A phenylalanine, flanked by alanine and leucine and ringed by more polar residues, lay on a helix at the heart of the site. The target was a pyridoxamine 5'-phosphate oxidase family protein from Desulfovermiculus, and the binder was a 65-residue helical miniprotein. All structures and binding effects described here were calculated, not measured.

Target sequence: MQIQDLPLEPRKREPSGEQEKAFLDRIRSFLGEQRTLILATCQDSVPTCNLMSFAPVPDGFSLVLVTPENSRKSKTLHRNGNVSLLVMDKAALAQDLKNGTAVTLNGRARAVVDQERLDLAEVFIRRNPDLEAFARHDQSTLFRIDIHHLVAVTNFQELTELTIQS

Starting binder: DIDDELEKVIQVLEQIASEGSPNADFYADVLLEAIEKLADVDDEDSKEDIIGSLLILIFFYLTND

Here is the predicted structure of the unmutated complex.
Amino acid sequence: MQIQDLPLEPRKREPSGEQEKAFLDRIRSFLGEQRTLILATCQDSVPTCNLMSFAPVPDGFSLVLVTPENSRKSKTLHRNGNVSLLVMDKAALAQDLKNGTAVTLNGRARAVVDQERLDLAEVFIRRNPDLEAFARHDQSTLFRIDIHHLVAVTNFQELTELTIQS
Amino acid sequence: DIDDELEKVIQVLEQIASEGSPNADFYADVLLEAIEKLADVDDEDSKEDIIGSLLILIFFYLTND
Repeated sequence: MQIQDLPLEPRKREPSGEQEKAFLDRIRSFLGEQRTLILATCQDSVPTCNLMSFAPVPDGFSLVLVTPENSRKSKTLHRNGNVSLLVMDKAALAQDLKNGTAVTLNGRARAVVDQERLDLAEVFIRRNPDLEAFARHDQSTLFRIDIHHLVAVTNFQELTELTIQS
Repeated sequence: DIDDELEKVIQVLEQIASEGSPNADFYADVLLEAIEKLADVDDEDSKEDIIGSLLILIFFYLTND
């Protein structure tokens, strides 16, 4: 492990205006390169984590997830839509933390139905074509997660934190 | 190494299919469809992505979550 090569203090960046827009676009691009994330949910102050496939939603700053409707995840999200998401690139997962990116996203989940479900299923399937049956299954629930806060660490030492306003 | 992972996934699918419950039938359906997509791809990165998706679905089944 190369912890001793890391700076003692992370470089915190607080972008504004045009820098914020450019950074959000960079994060959207990063999310479009990833296929999985870790979802943290919470019920009665008890957190649970699950590995999930996902897709970024083109409009706004949102993601779509699919889970079985009778799962504990689905029941938890219906009761408490507050979530945290961890997204890491494959390089960081495999071996190279110095060149990796990690992003924590905080957001609000809601189940989607009717036309919105159909539209977001296509978004999910475009990114995850192998999971088409899962996404279209009448026993699956799709959740849209609208992101309101993120913390990103790039190059292991550059930290950026943003609150995303509607 | 992909063949070894696929063999393990098929073994789990057979166990799921033998259970006969509505939850097991759900997972058997979606796992089978995802496995069939492997026949449509030739490159190793796409095969690894599909296997990753299969493992995620298996985690949902095994954790009863």

The phenylalanine, target Phe134, initially met Phe26 and Val30 from binder helix 2 and Leu57 and Phe60 from helix 3. Below, replaced residues always belong to the binder and their contact partners to the target. Each mutant was built from, and compared with, the best design so far, called the working design.

Asn23→Ile altered a helix 2 residue with no lasting target contact. The replacement was predicted to be neutral and was not kept. The complex could not be modelled reliably, leaving the isoleucine's role unclear.

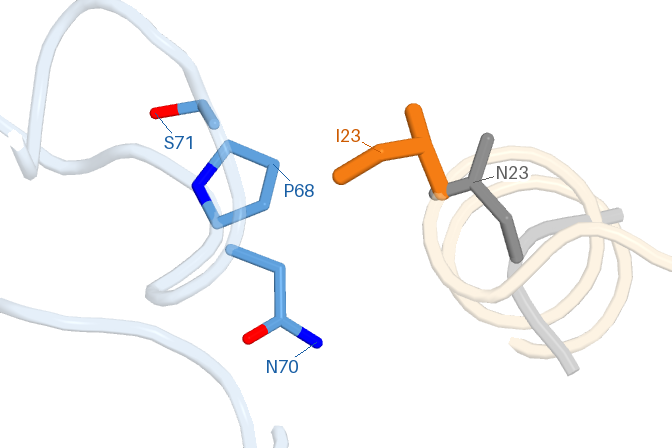
Asn23→Ile with target Pro68, Asn70 and Ser71; close-ups show old side chains in gray, new ones in orange and target residues in blue. Here and below, any dashes link polar atoms that lie close in one sampled model; the description keeps to bonds found in a majority of the models.

In Lys37→Arg + Ser53→Gly + Thr63→Gln, Lys37 had rested against Asp130, Ser53 had hydrogen-bonded to Arg35 and Asp130 and touched Leu131, and Thr63 had been free. Predicted binding was stronger, and this became the working design. Gln63 hydrogen-bonded to the Leu51 backbone, while Arg37 and Gly53 made only faint contacts. The binder shifted, bringing its Asp29 and Val30 to target His137 and its Asp49 away from target Arg35. Glycine may have allowed this reseating, but no replacement was isolated.

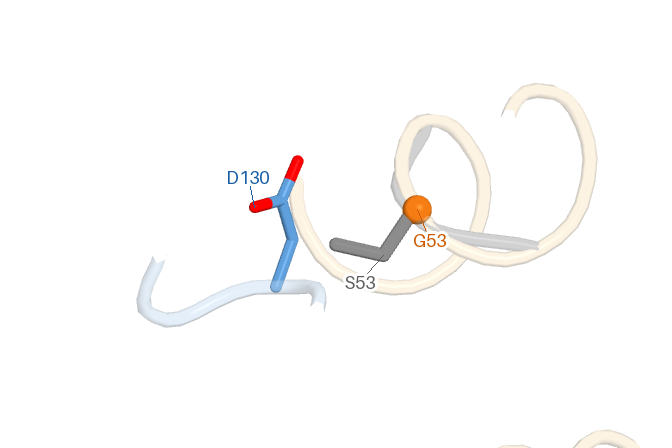
Ser53→Gly beside target Asp130, with the old binder superimposed on the new pose.

Phe26→Thr + Ala34→Ile changed a helix 2 ring lying against Pro68, Phe134, His137 and Gln139, and an alanine then out of contact. The mutant scored below the working design and gave no dependable model. Threonine was probably too small to cover that surface, although Ile34 may have contributed.

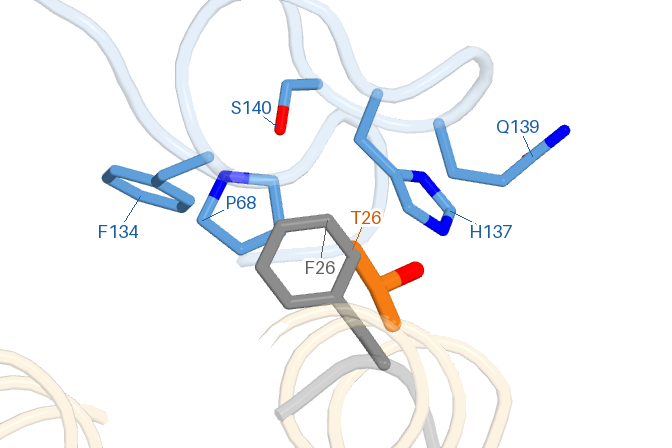
Phe26→Thr with target Pro68, Phe134, His137, Gln139 and Ser140.

Arg37→Tyr + Asn64→Asp involved an arginine that grazed Pro129 and Glu132 and an unengaged asparagine at the end of helix 3. Predicted affinity was about unchanged, and neither replacement was retained. Asp64 formed a salt bridge with Lys73, whereas Tyr37 found no partner, so a gain and a loss may have cancelled.

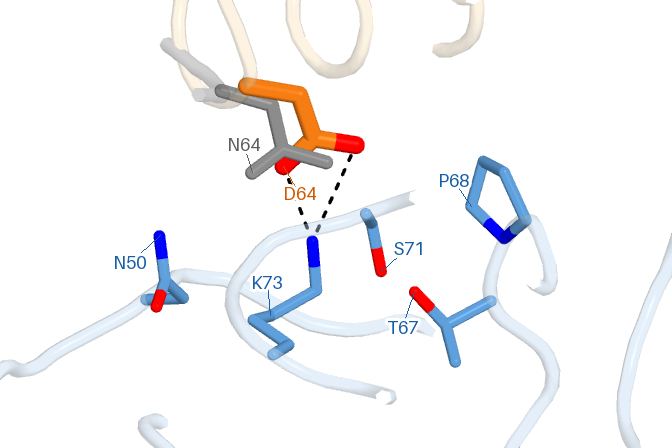
Asn64→Asp with target Asn50, Ser71 and Lys73.

Leu57→His replaced a helix 3 side chain nestled against Leu131 and Phe134. It was predicted to be deleterious. No trustworthy pose emerged, but a polar ring would plausibly be a poor match for these hydrophobic neighbours.

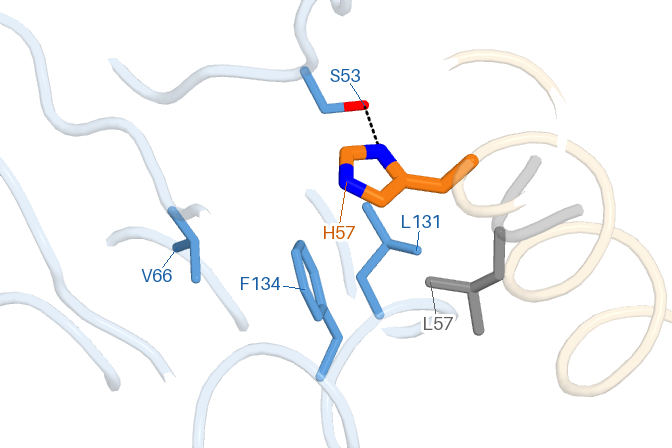
Leu57→His with target Ser53, Val66, Leu131 and Phe134.

Asn23→Ile + Asn64→Asp combined earlier replacements at asparagines that had no persistent partners. Predicted affinity rose sharply, and both entered the working design. Ile23 lay against Pro68, Asn70 and Ser71, and Asp64 paired with Lys73. Neither had helped in its earlier setting, so a hydrophobic contact and an ion pair on the same stretch of the target may have reinforced each other.

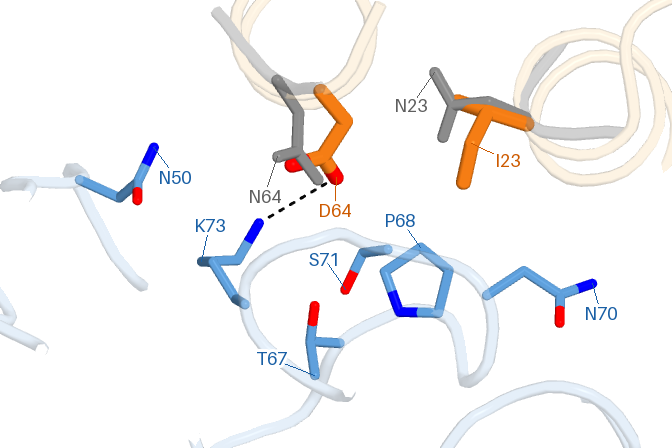
Asn23→Ile + Asn64→Asp with target Pro68, Asn70, Ser71 and Lys73.

Asp49→Glu + Asp64→Leu altered helix 3 aspartates, the first brushing Asp130 and the second paired with Lys73. The mutant was expected to be a much weaker binder. Glu49 remained marginal, Leu64 made no stable contact, and binder Ile23 lost Asn70. Removal of the salt bridge was the likelier cause.

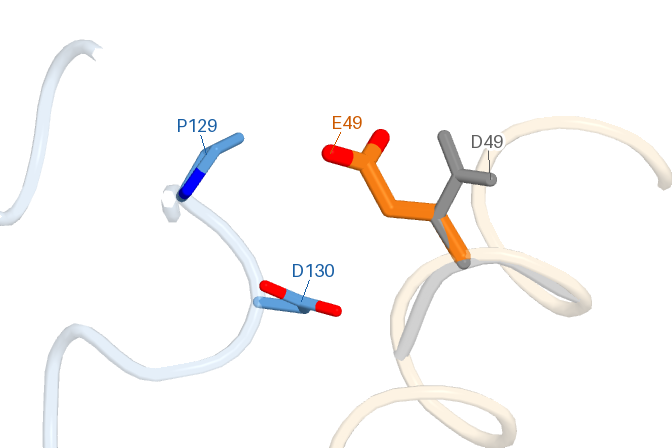
Asp49→Glu near target Pro129 and Asp130.

Ala34→Thr enlarged a helix 2 residue that now just reached Ala133. It was predicted to be beneficial and was carried forward. Thr34 only skimmed Asp130 and Ala133, so the contacts did not explain the gain.

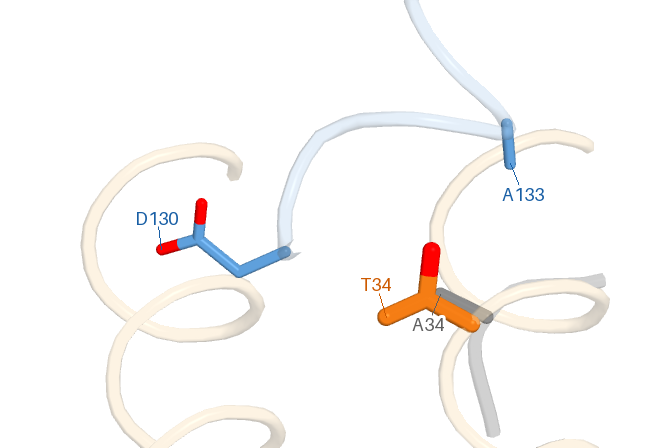
Ala34→Thr with target Asp130 and Ala133.

In Tyr27→Phe + Asp29→Tyr + Phe60→Leu, Tyr27 had contacted Pro68 and Phe134, Asp29 had hydrogen-bonded to His137, and Phe60 had covered Met52, Ser53 and Phe134. Predicted binding was far weaker. Phe27 kept only Pro68, Leu60 kept only Phe134, and Tyr29 touched His137 without the hydrogen bond. Binder Arg37 also lost a salt bridge it had acquired with target Glu132. Thinner packing around the central ring probably mattered, though the effects could not be separated.

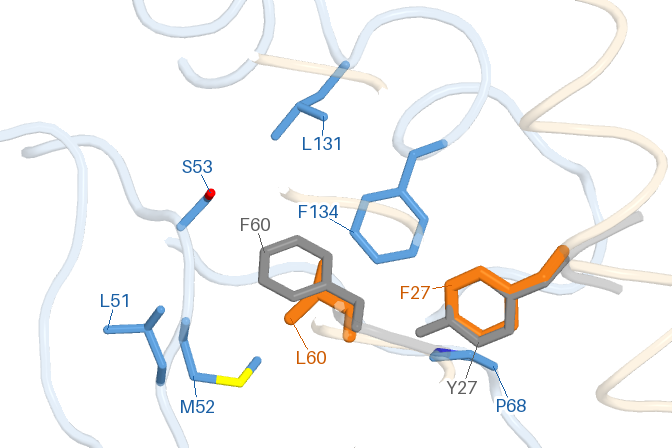
Phe60→Leu and Tyr27→Phe with target Met52, Ser53, Pro68 and Phe134.

Ile23→Leu + Gln63→Phe changed the isoleucine lying against Pro68, Asn70 and Ser71, and the glutamine that touched Asn50 and bonded to the Leu51 backbone. Predicted affinity fell. Leu23 reached only Pro68, and Phe63, unable to donate that hydrogen bond, merely brushed Asn50. Both a poorer shape match and the missing bond could have contributed.

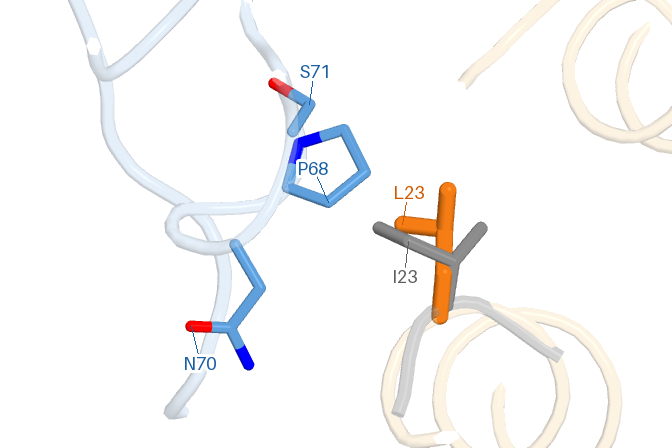
Ile23→Leu with target Pro68, Asn70 and Ser71.

Gly53→Arg + Gln63→Thr placed a long side chain where glycine had skirted Demonstrated Asp130 and Leu131, and shortened the glutamine bonded to Leu51. This mutant scored far below the working design, with no credible pose. Arginine may have crowded the interface near the positive target Arg35, and threonine was probably too short to reach the target backbone.

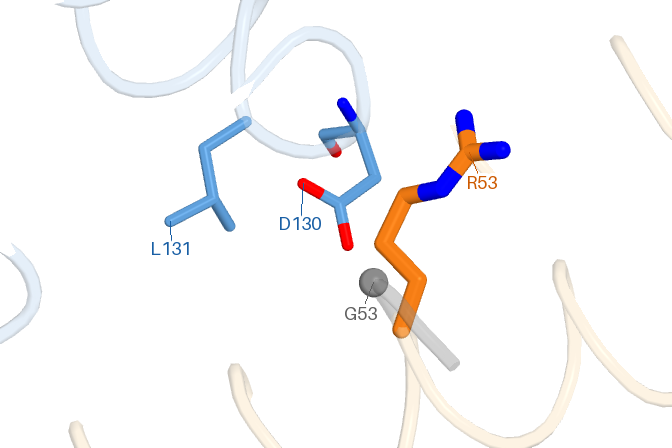
Gly53→Arg with target Asp130 and Leu131.

Glu33→Gln + Asp49→Ser removed negative charges from residues that leaned on Ala133 and grazed Asp130, respectively. The pair was predicted to be neutral and was set aside. Both new side chains made only light contacts, suggesting that neither charge was essential.

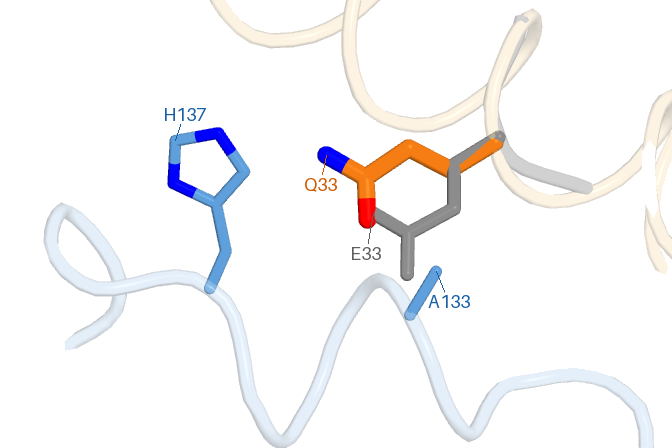
Glu33→Gln with target Ala133 and His137.

Phe26→Leu + Phe60→Tyr altered the rings on either side of Phe134, the first also touching Pro68, His137 and Gln139, the second Met52 and Ser53. Predicted binding was similar, and the working design stood. Leu26 preserved those contacts, suggesting that hydrophobic bulk could substitute for aromaticity there. Tyr60 hydrogen-bonded to target Ser53 and reached Leu51 but left Phe134, perhaps an even trade.

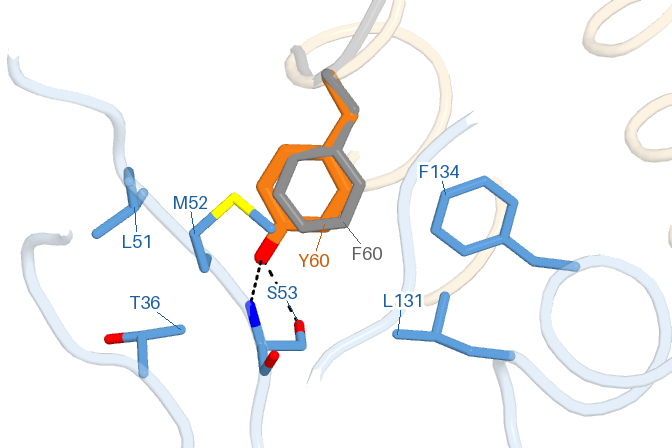
Phe60→Tyr with target Leu51, Met52, Ser53 and Phe134.

Ile50→Leu + Phe59→Glu changed helix 3 at an isoleucine that was out of contact and a phenylalanine resting on Leu51. The mutant was expected to be a stronger binder and became the working design. Leu50 reached Asp130, while Glu59 retained little contact with Leu51. The new packing may have helped, as might a polar residue at the interface rim, but the contacts did not settle which.

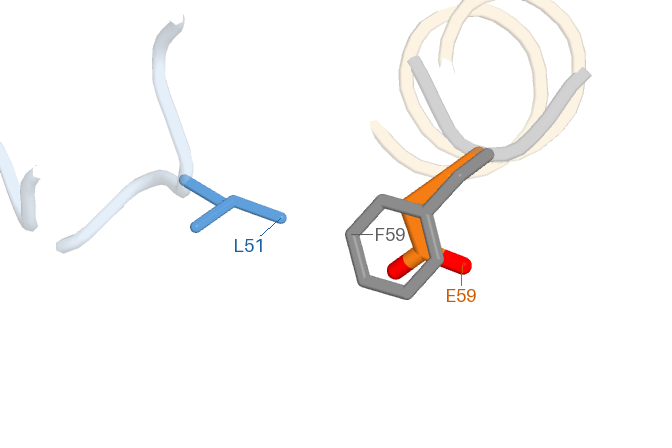
Phe59→Glu beside target Leu51.

Arg37→Gln + Gly53→Tyr replaced the arginine paired with Glu132 and the glycine close to Asp130 and Leu131. Predicted affinity dropped steeply. Tyr53 hydrogen-bonded to Arg35 and contacted Asp130 and Leu131, but the Glu132 salt bridge disappeared and binder Ile56 left target Leu131. The bulky ring may have propped helix 3 away from the surface, compounding the lost ion pair.

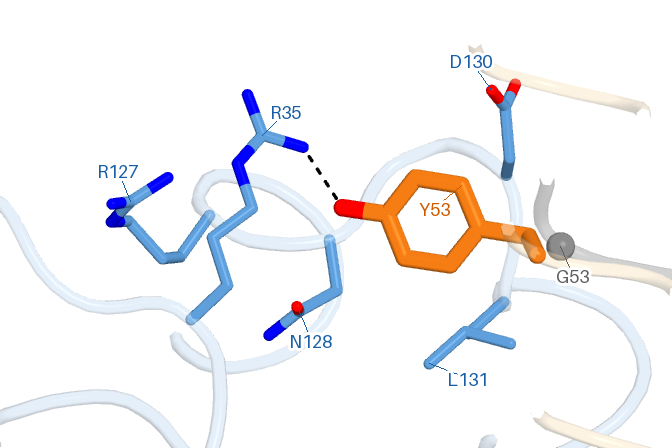
Gly53→Tyr with target Arg35, Asp130 and Leu131.

Asp49→Tyr + Ile56→His changed a residue at the fringe of Asp130 and one seated against Leu131. The combination was predicted to be deleterious. Tyr49 bonded to Arg35 and touched Pro129 and Asp130, but His56 lost Leu131 and binder Phe60 lost Met52. New peripheral contacts apparently failed to make up for poorer hydrophobic packing.

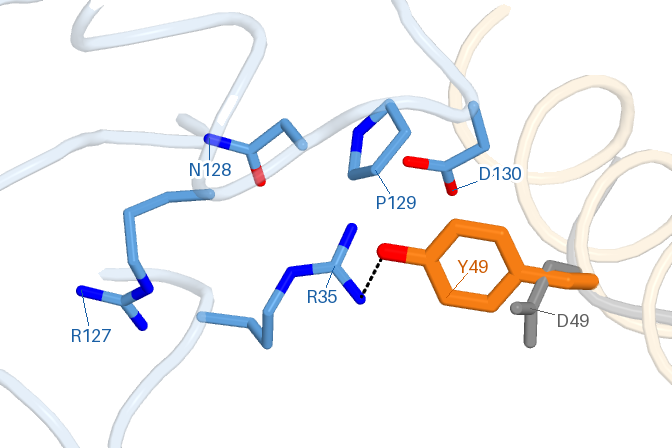
Asp49→Tyr with target Arg35, Pro129 and Asp130.

Glu33→Gln + Asp49→Ser + Phe60→Tyr revisited the acids beside Ala133 and Asp130 and the ring over Met52, Ser53 and Phe134. The mutant scored about level with the working design and was not adopted. Tyr60 kept those contacts and added hydrogen bonds to target Ser53, but binder Leu50 and Ile56 lost their partners, possibly offsetting any benefit.

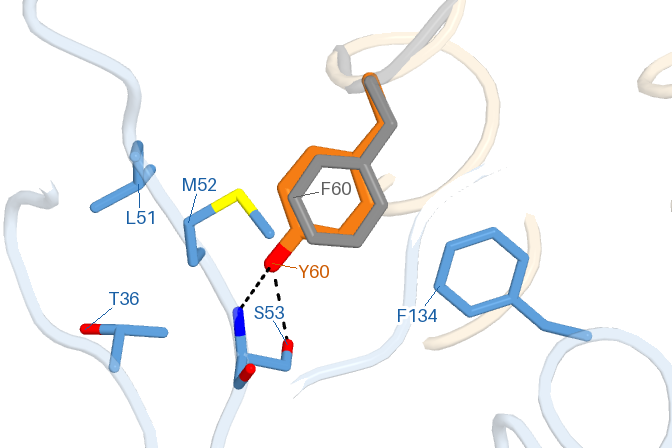
Phe60→Tyr with target Met52, Ser53 and Phe134.

Tyr27→Lys replaced the helix 2 ring that contacted Pro68 and Phe134. Predicted binding was much weaker, and the binder could not be placed with confidence. A flexible, charged side chain was probably a poor substitute for a broad ring on this nonpolar patch.

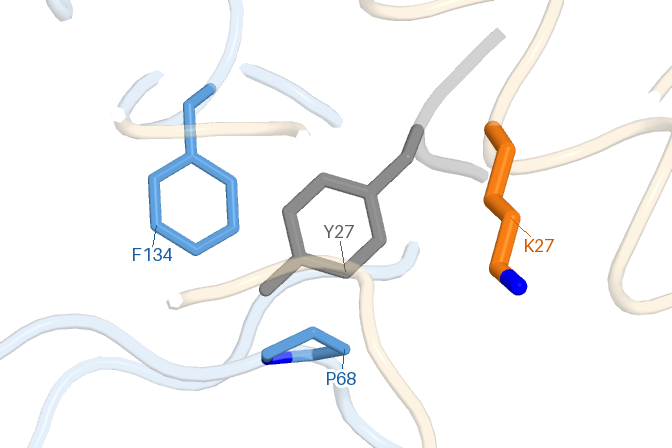
Tyr27→Lys with target Pro68 and Phe134.

Arg37→His + Asp64→Tyr altered the residues salt-bridged to Glu132 and Lys73. It was predicted to be strongly deleterious. His37 had no regular partner, and Tyr64 only grazed Asn50 and Arg72. Losing both ion pairs was the likely reason, consistent with the earlier mutants that removed either established pair.

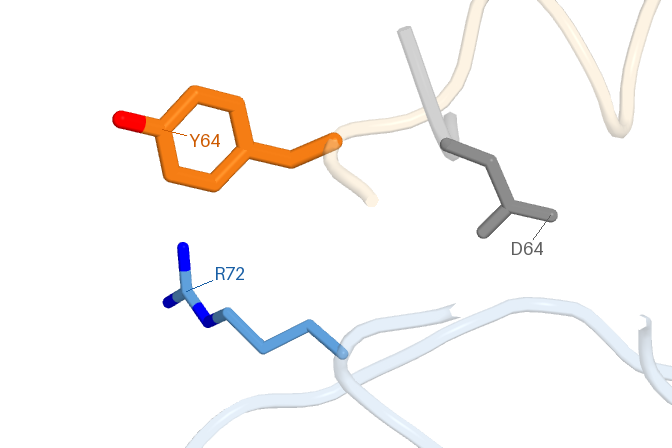
Asp64→Tyr near target Arg72, with the old binder superimposed on the new pose.

The best design overall carried Asn23→Ile + Ala34→Thr + Lys37→Arg + Ile50→Leu + Ser53→Gly + Phe59→Glu + Thr63→Gln + Asn64→Asp. It was expected to be a much stronger binder than the starting design, and its interface was modelled with confidence.

Final binder: DIDDELEKVIQVLEQIASEGSPIADFYADVLLETIERLADVDDEDSKEDLIGGLLILIEFYLQDD

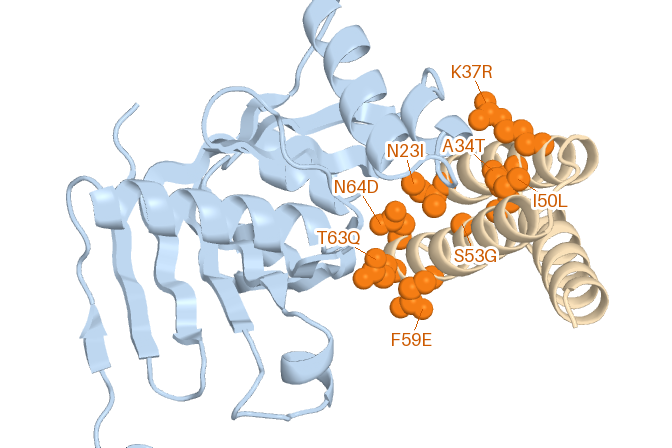
The final complex, with the target in pale blue, the binder in pale orange and side chains differing from the start as orange spheres.

The predictions favored a hydrophobic cluster around target Phe134, Leu131 and Pro68. On the binder, this meant phenylalanine or leucine at 26, tyrosine at 27, valine at 30 (never varied), aliphatic residues at 56 and 57, and phenylalanine or tyrosine at 60, extended by isoleucine at 23. Around this cluster they favored binder Asp64 opposite target Lys73, Arg37 opposite Glu132 despite the nearby target Arg136, and Gln63 reaching the Leu51 backbone. Glycine at binder position 53, threonine at 34 and the Leu50 and Glu59 pair were also preferred, while positions 33 and 49 tolerated loss of charge.

The predictions disfavored lysine at 27 and histidine at 57 most directly, since these were tested alone. Combined replacements also argued against bulk at 53, a small polar residue at 26, histidine at 56, and removal of the flanking salt bridges or the backbone hydrogen bond.